Side-chain changes in a minibinder for a mycobacterial phosphoribohydrolase

The target was cytokinin riboside 5'-monophosphate phosphoribohydrolase from Mycobacterium marinum.

Target sequence: MTAKSDEPGRWTVAVYCAAAPTHPELLELAGAVGAAIAARGWTLVWGGGHVSAMGAVSSAARAHGGWTVGVIPKMLVHRELADHDADELVVTETMWERKQVMEDRANAFITLPGGVGTLDELLDVWTEGYLGMHDKSIVVLDPWGHFDGLRAWLSELADTGYVSRTAMERLIVVDNLDDALQACAPG

Starting binder sequence: RSLGREASDAAIEAAMVPLIALDDEYQERDARRRRGEASEEDERRMVELKAMMAPYRAFIMELL

The two are predicted to dock like this:
């Protein structure tokens, strides 16, 4: 029924997630996210890698007929890292340009549990949204409390005035996939 | 300026050089294995190469 095609205007969701080795439960979650994005007819944008959670999200989206757009800097285009099975692989000059392309291509963002690179991506789109540079949904899918410590600290920063209430309202933190997809949907 | 970003890109590039070299050797030996031509040395070296690649991959992946 669904033929894989490049359709302009397709709703696009960027997924920020771990490249480093991680727990099987996170790989299952990443795969479920990719499959669900594809099932809704949405385009996946991700960091272009084929390993760990990045590989899980992209391979699942592709397996379910989704259009996948990988964004990777030229220095990382290598068989150990780059997913050459992406429907579109956007090669950038720098890591900073990679973040910008992912942000520009997406209509909404889902952040999964991850490390420093994932946090960097989340904080970038959050700061830009807070500054009024975009109105896109910024969703954190956190079924296991991975971000609980960060959220507690951000709450303290809000209490002391380093983070505004408006900025805190821009983060949509959910604990299940269905709520994450609903928060990302066109509205 | 973008000096911090350029330094991060340079660090990634520096890790990619040895990673690529190790992987190239791995692929040469793996090609022999797929043809049924791998020696015991090839098999042992392929295990060693994966172990040697691991820290470079870990460094790069922590930044992604």
């Amino acid at each position: 029924m669904t033929a894989k095609s490049d359709e302009p205007g397709r709703w696009t969701v960027a997924v920020y997630c771990a490249a480093a080795p991680t727990h099987p439960e996170l790989l299952e979650l990443a795969g479920a996210v990719g499959a669900a994005i594809a099932a809704r007819g949405w385009t996946l944008v991700w960091g272009g890698g084929h390993v760990s959670a990045m590989g899980a999200v992209s391979s699942a989206a592709r397996a379910h007929g989704g259009w996948t757009v990988g964004v990777i800097p030229k220095m990382l285009v290598h068989r150990e890292l780059a997913d050459h099975d992406a429907d579109e692989l956007v090669v950038t000059e720098t890591m900073w340009e990679r973040k910008q392309v992912m942000e520009d291509r997406a209509n909404a963002f889902i952040t999964l549990p991850g490390g420093v690179g994932t946090l960097d991506e989340l904080l970038d789109v959050w700061t830009e949204g807070y500054l009024g540079m975009h109105d896109k949904s910024i969703v954190v899918l956190d079924p296991w409390g991975h971000f609980d410590g960060l959220r507690a600290w951000l709450s303290e920063l809000a209490d002391t005035g380093y983070v505004s209430r408006t900025a805190m309202e821009r983060l949509i933190v959910v604990d299940n996939l269905d709520d994450a997809l609903q928060a990302c949907a066109p509205g | 300026r973008s000096l911090g970003r350029e330094a991060s890109d340079a660090a990634i590039e520096a890790a990619m050089v040895p990673l690529i070299a190790l992987d190239d050797e791995y692929q040469e030996r793996d090609a022999r294995r797929r043809r049924g031509e791998a020696s015991e040395e090839d098999e042992r070296r392929m295990v060693e190469l994966k172990a040697m690649m691991a820290p470079y991959r870990a460094f790069i992946m922590e930044l992604l």

However believable they look, all the structures and binding effects described here were computed, not measured.

The first design changed the binder by Arg1Ser, Ser8Arg and Met61Gly. Of the old residues, only Met61 had steady partners, target Ala19 and Val51. The design ranked about level with the start, which remained the running best. Arg8 formed a salt bridge with target Asp120 while Gly61 gave up most of the methionine's packing, so a gain and a loss may have cancelled.

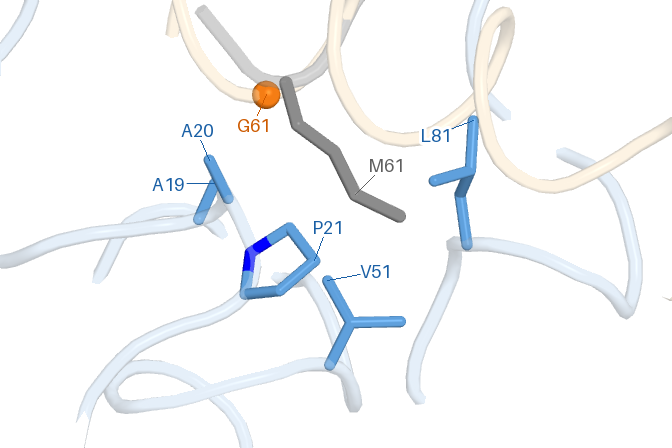
Met61Gly near target Ala19, Ala20 and Val51, with the old side chain in gray, the new residue in orange and the target in blue. Throughout, dashed lines are the polar contacts of just the one model drawn; the text counts only contacts that most of the models share.

Next came Arg1Ser, Arg5Ser and Glu13Lys in the first helix. Arg5 had rested on target Trp96 near Lys99, and Glu13 on target Met75. This design ranked slightly better and became the running best. Lys13 kept the Met75 contact, while Ser5 only grazed Trp96. Removing a positive charge near Lys99 may have helped, though no change was isolated.

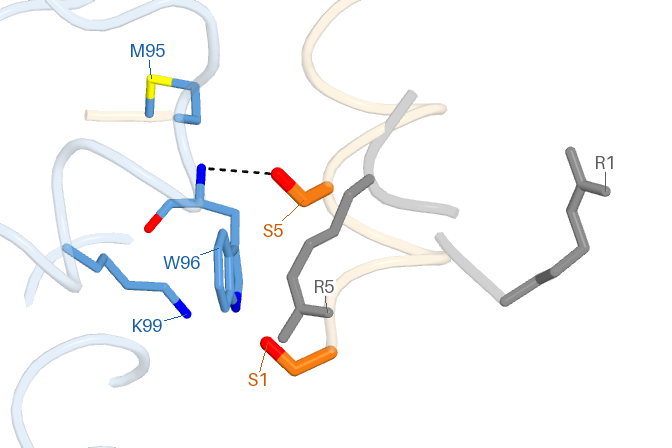
Arg5Ser and Arg1Ser, with target Met95, Trp96 and Lys99.

Met61Gly was then paired with Leu64Met at the binder's tail. Met61 had touched target Ala19, Ala20, Val51 and Leu81, and Leu64 target Ala19, Leu76 and Met95. The pair was predicted to bind more tightly and was kept. Met64 reached target Met54, and its backbone hydrogen-bonded to target Arg98. Glycine may have given the tail room to settle.

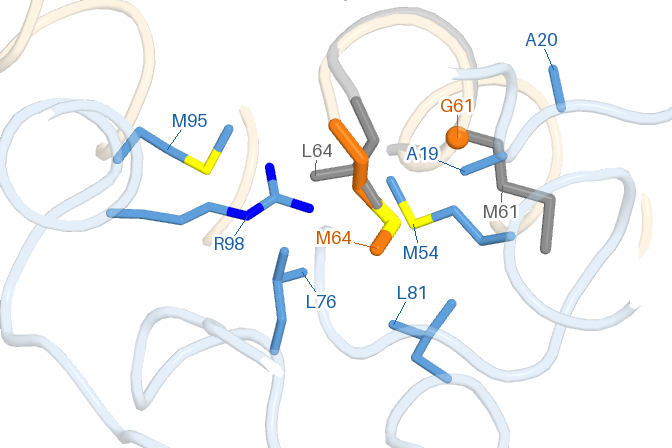
Leu64Met and Met61Gly, with target Ala19, Met54, Leu76 and Arg98.

Asp23Phe and Gly61Gln followed. Asp23 had made a hydrogen bond to target His78 and a salt bridge to target Arg79, while Gly61 had brushed target Ala19 and Ala20. The design ranked far worse. It had no reliable modelled placement, so lost polar bonds and added bulk were only possible causes.

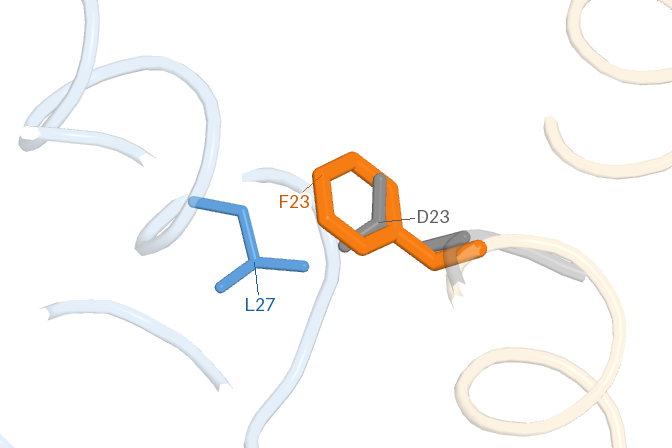
Asp23Phe and target Leu27, with the old binder overlaid on the new pose.

Another design combined Ile60Leu, Glu62Trp and Met64Ile. The old residues had lain against the target at Leu81, at Ala20, and around Met54, respectively. It underperformed badly in silico. The model could not place the binder with confidence, leaving the responsible change unknown.

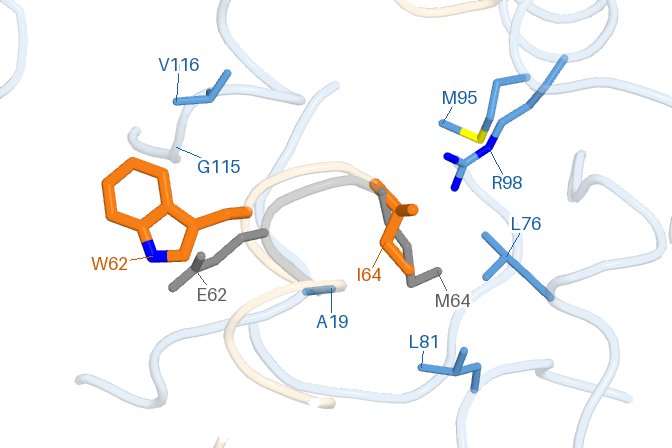
Met64Ile and Glu62Trp, with target Ala19, Leu76, Arg98 and Val116.

Lys50Arg and Ile60Phe altered the second helix, where Lys50 had paired with target Glu80 and Ile60 had touched target Leu81. Predicted binding was much weaker, and no trustworthy arrangement emerged. Since arginine kept the charge, the bulky ring seemed the likelier cause, but neither change was tried alone.

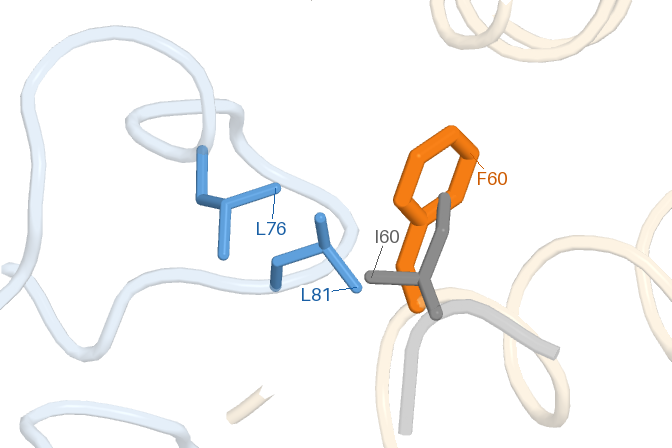
Ile60Phe, with target Leu76 and Leu81.

Leu63Phe replaced a residue that only skimmed target Met95. The design ranked worse. The ring found little to touch, and binder Asp9 lost its contact with target Thr94 and its hydrogen bond to the target's Met95 backbone. The extra bulk may have shifted the binder.

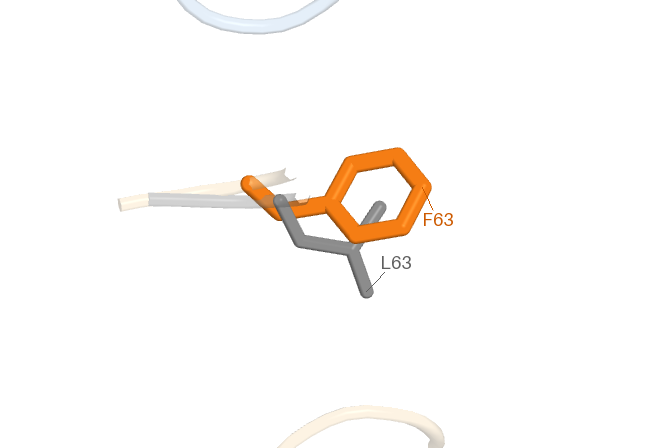
Leu63Phe, with no target residue near enough to draw.

Ser8Arg was tried alone, at a position with no lasting target contact. The ranking hardly moved, and serine stayed. Arg8 again paired with target Asp120, but such a salt bridge may barely repay the cost of taking both charges out of water.

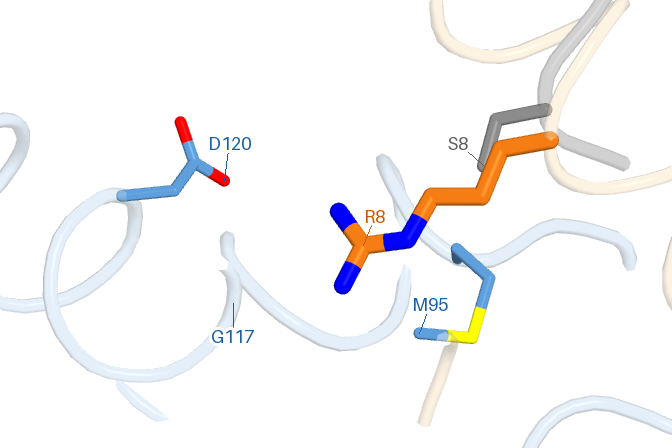
Ser8Arg, with target Met95, Gly117 and Asp120.

Gly61Ala added a methyl group where glycine had lightly met target Ala19 and Ala20. This design was predicted to bind more weakly. Ala61 packed against both alanines, but binder Asp23 lost its packing on target Arg79 and Glu80, and binder Ile60 left target Leu81. Even a small side chain here apparently disturbed the fit elsewhere.

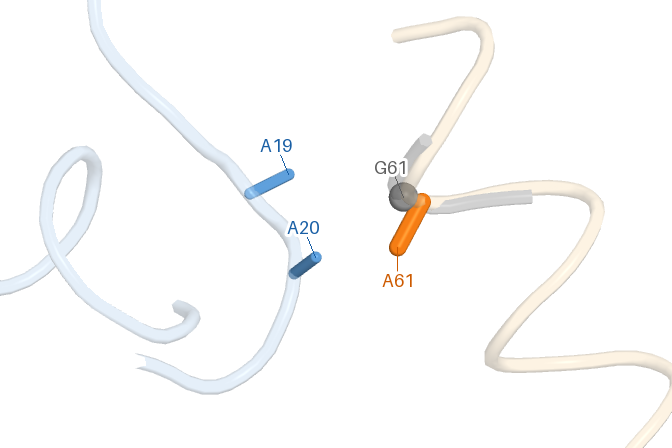
Gly61Ala, with target Ala19 and Ala20.

Arg57Leu and Gly61Ser came together. Arg57 had formed a salt bridge with target Glu80, and Gly61 had sat beside the same two alanines. The design ranked about the same and was not kept. Leu57 met target Leu81 and Ser61 pressed on the alanines, while several first-helix contacts disappeared, possibly offsetting any gain.

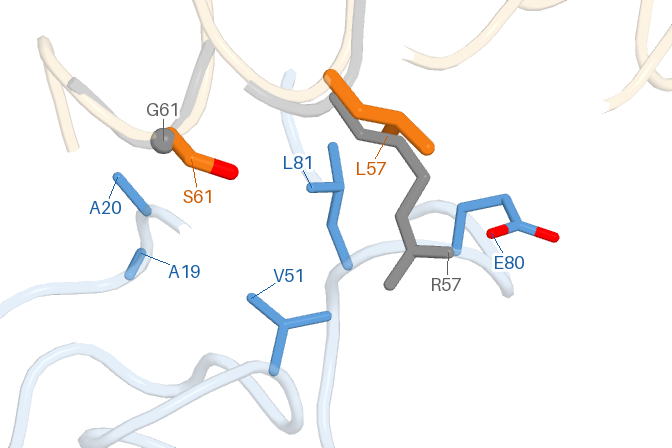
Gly61Ser and Arg57Leu, with target Ala19, Ala20, Glu80 and Leu81.

Asp23Asn and Glu62Leu removed two negative charges, one paired with target Arg79 and the other lying by target Ala20. The design ranked far worse and gave no dependable complex. Asparagine cannot form a salt bridge, which may have mattered, although Leu62 could also have been responsible.

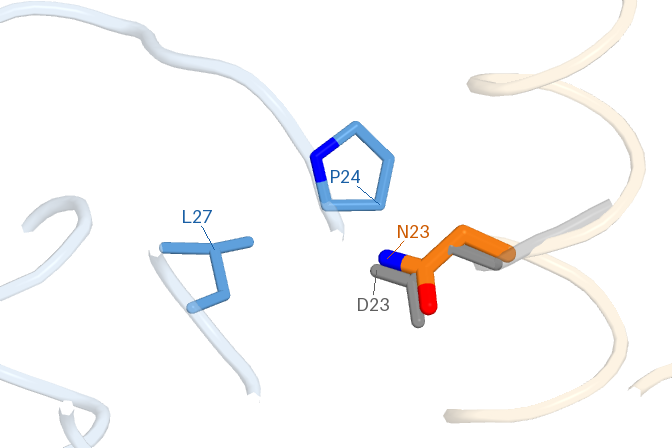
Asp23Asn and target Pro24 and Leu27, with the old binder overlaid on the new pose.

Arg57Leu was then made by itself, again replacing a partner of target Glu80. It outperformed the running best in silico and took its place. Leu57 packed against target Leu81, suggesting that a nonpolar contact suited this position better than a charge pair. The comparison also implied that Ser61 had cancelled the benefit earlier.

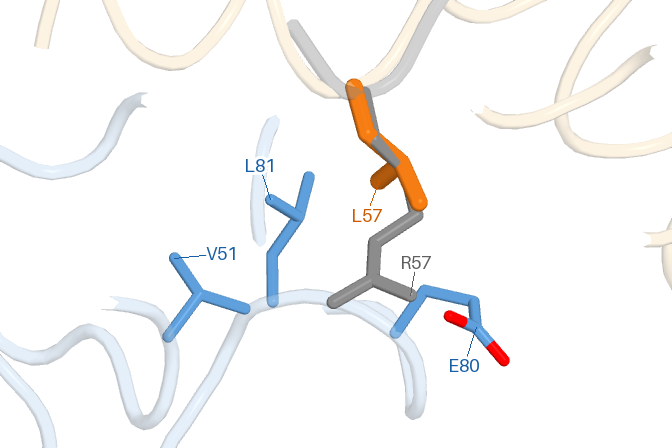
Arg57Leu, with target Val51, Glu80 and Leu81.

Ser8Arg returned on this new background, where Ser8 still lacked a steady partner. Predicted binding was essentially unchanged, and the change was dropped. The salt bridge to target Asp120 reappeared, perhaps offset by the positive charge of nearby target Arg98.

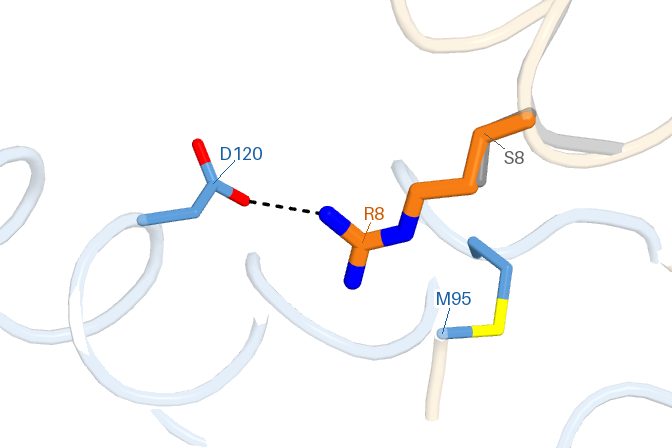
Ser8Arg, with target Met95 and Asp120.

Lys50Asp and Leu57Ile changed the residues facing target Glu80 and Leu81, respectively. The design ranked far worse. Asp50 made no stable contact, Ile57 touched Glu80 instead of Leu81, and binder Met53 lost its hold on Glu80. Leaving that acid without a positive partner may have been costly, as may isoleucine's different branching.

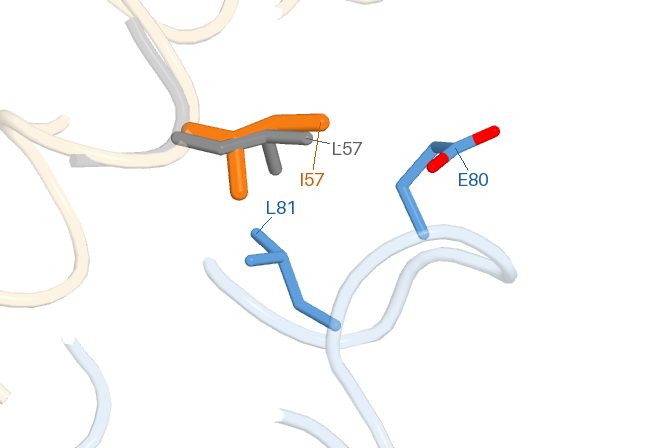
Leu57Ile, with target Glu80 and Leu81.

Asp9Leu, Ile12Leu and Glu62Met were combined next. Asp9 and Glu62 had hydrogen-bonded to the target backbone at Met95 and Gly117, and Ile12 had nestled among target Met75, Leu76 and Met95. The design underperformed by a wide margin in silico, and its placement was uncertain. Leucine cannot replace aspartate's side-chain hydrogen bonding, but any of the three changes could have contributed.

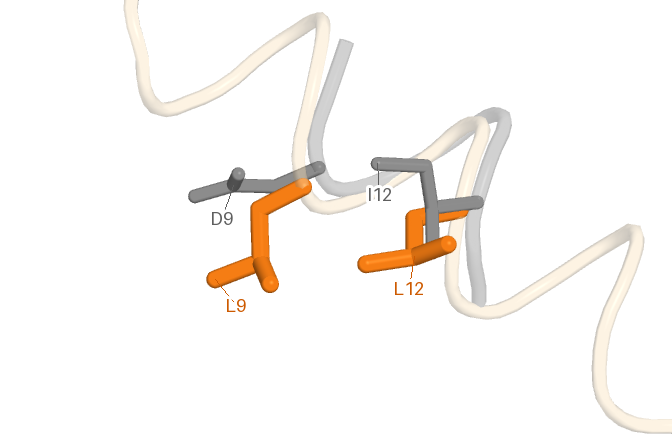
Asp9Leu and Ile12Leu, with the old binder overlaid on the new pose and no target residue near enough to draw.

Ser5Asp put an acid where serine had just reached target Trp96. The design ranked about level, so serine was retained. Asp5 lay more fully against the ring, but nothing else changed, suggesting that this contact counted for little.

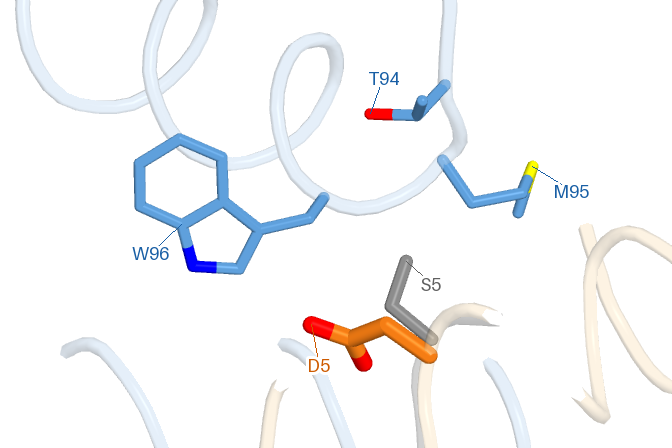
Ser5Asp, with target Thr94, Met95 and Trp96.

Met53Lys changed a residue that had leaned on target Glu80. The design was predicted to bind more tightly and became the running best. Lys53 kept the packing and took over the salt bridge from binder Lys50, while binder Ile20 regained contact with target His78. Lysine probably suited this spot because it offered both a long carbon chain and a complementary charge.

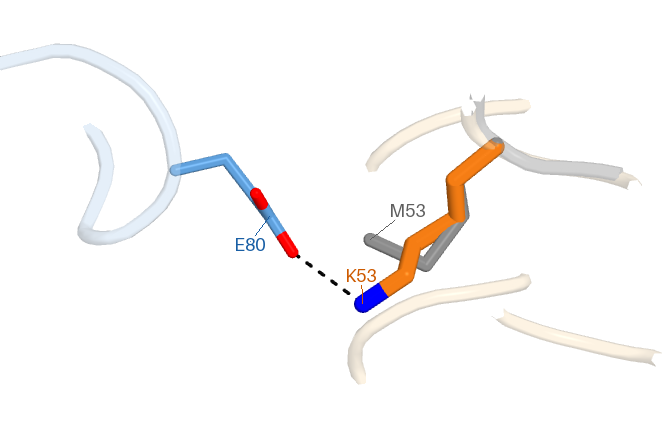
Met53Lys, with target Glu80.

Lys53Tyr and Gly61Met replaced that partner of Glu80 and the glycine beside target Ala19 and Ala20. The result ranked far worse. Tyr53 hydrogen-bonded to Glu80, and Met61 spread over both alanines and target Val51 and Leu81. These contacts evidently did not make up for the lost charge, the renewed bulk, or both.

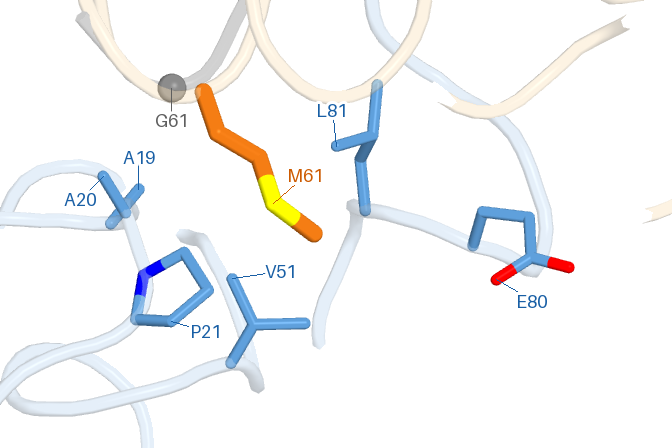
Gly61Met, with target Ala19, Ala20, Val51 and Leu81.

Ile20Asn placed a polar side chain where isoleucine had rested against target His78. Predicted binding was far weaker. Asn20 hydrogen-bonded to the histidine, but binder Met16, Lys53 and Glu62 lost packing against target Leu76, Glu80 and Ala20, respectively. Asparagine is less hydrophobic and less suited to helices, which may have unsettled the wider interface.

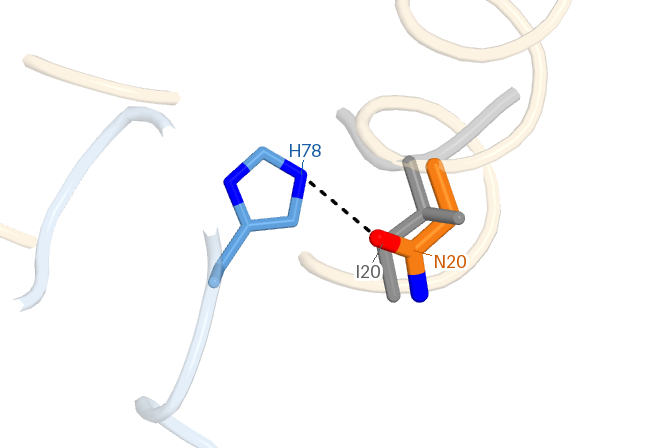
Ile20Asn, with target His78.

The best design overall carried Arg1Ser, Arg5Ser, Glu13Lys, Met53Lys, Arg57Leu, Met61Gly and Leu64Met. It ranked far better than the start, and its interface was predicted with moderate confidence.

Its sequence: SSLGSEASDAAIKAAMVPLIALDDEYQERDARRRRGEASEEDERRMVELKAMKAPYLAFIGELM

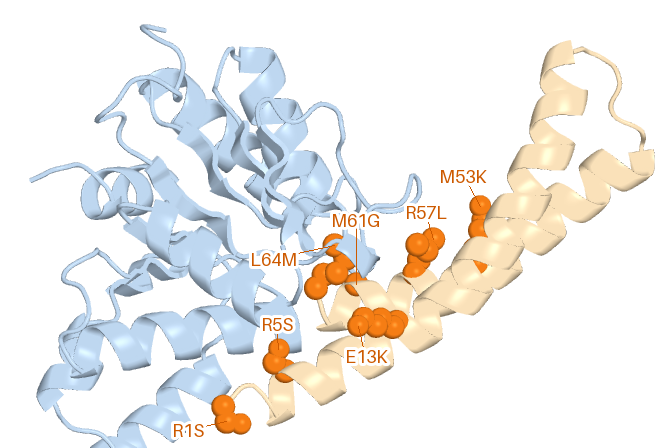
The whole final complex, with the target in pale blue, the binder in pale orange and side chains that differ from the start as orange spheres.

The predictions favored a binder matched to the target loop from His78 to Leu81. Single changes supported nonpolar Ile20 against target His78, positive Lys53 against target Glu80, and nonpolar Leu57 against target Leu81. They also favored glycine at binder position 61, beside target Ala19 and Ala20.

Other preferences rested on modelled contacts and combined changes, so they were less certain. Acidic Asp9 and Asp23 met the target's Met95 backbone and Arg79, and binder Glu62 lay by target Ala20 and Gly117. The binder's hydrophobic Ile12, Met16, Ile60 and Met64 covered the target surface formed by Met54, Met75, Leu76, Leu81 and Met95.

The predictions argued against asparagine at binder position 20, added bulk at 61 and phenylalanine at 63, and showed no clear reward for arginine at 8 or aspartate at 5. They tended to favor preserving the fit of both helices over adding one more local contact.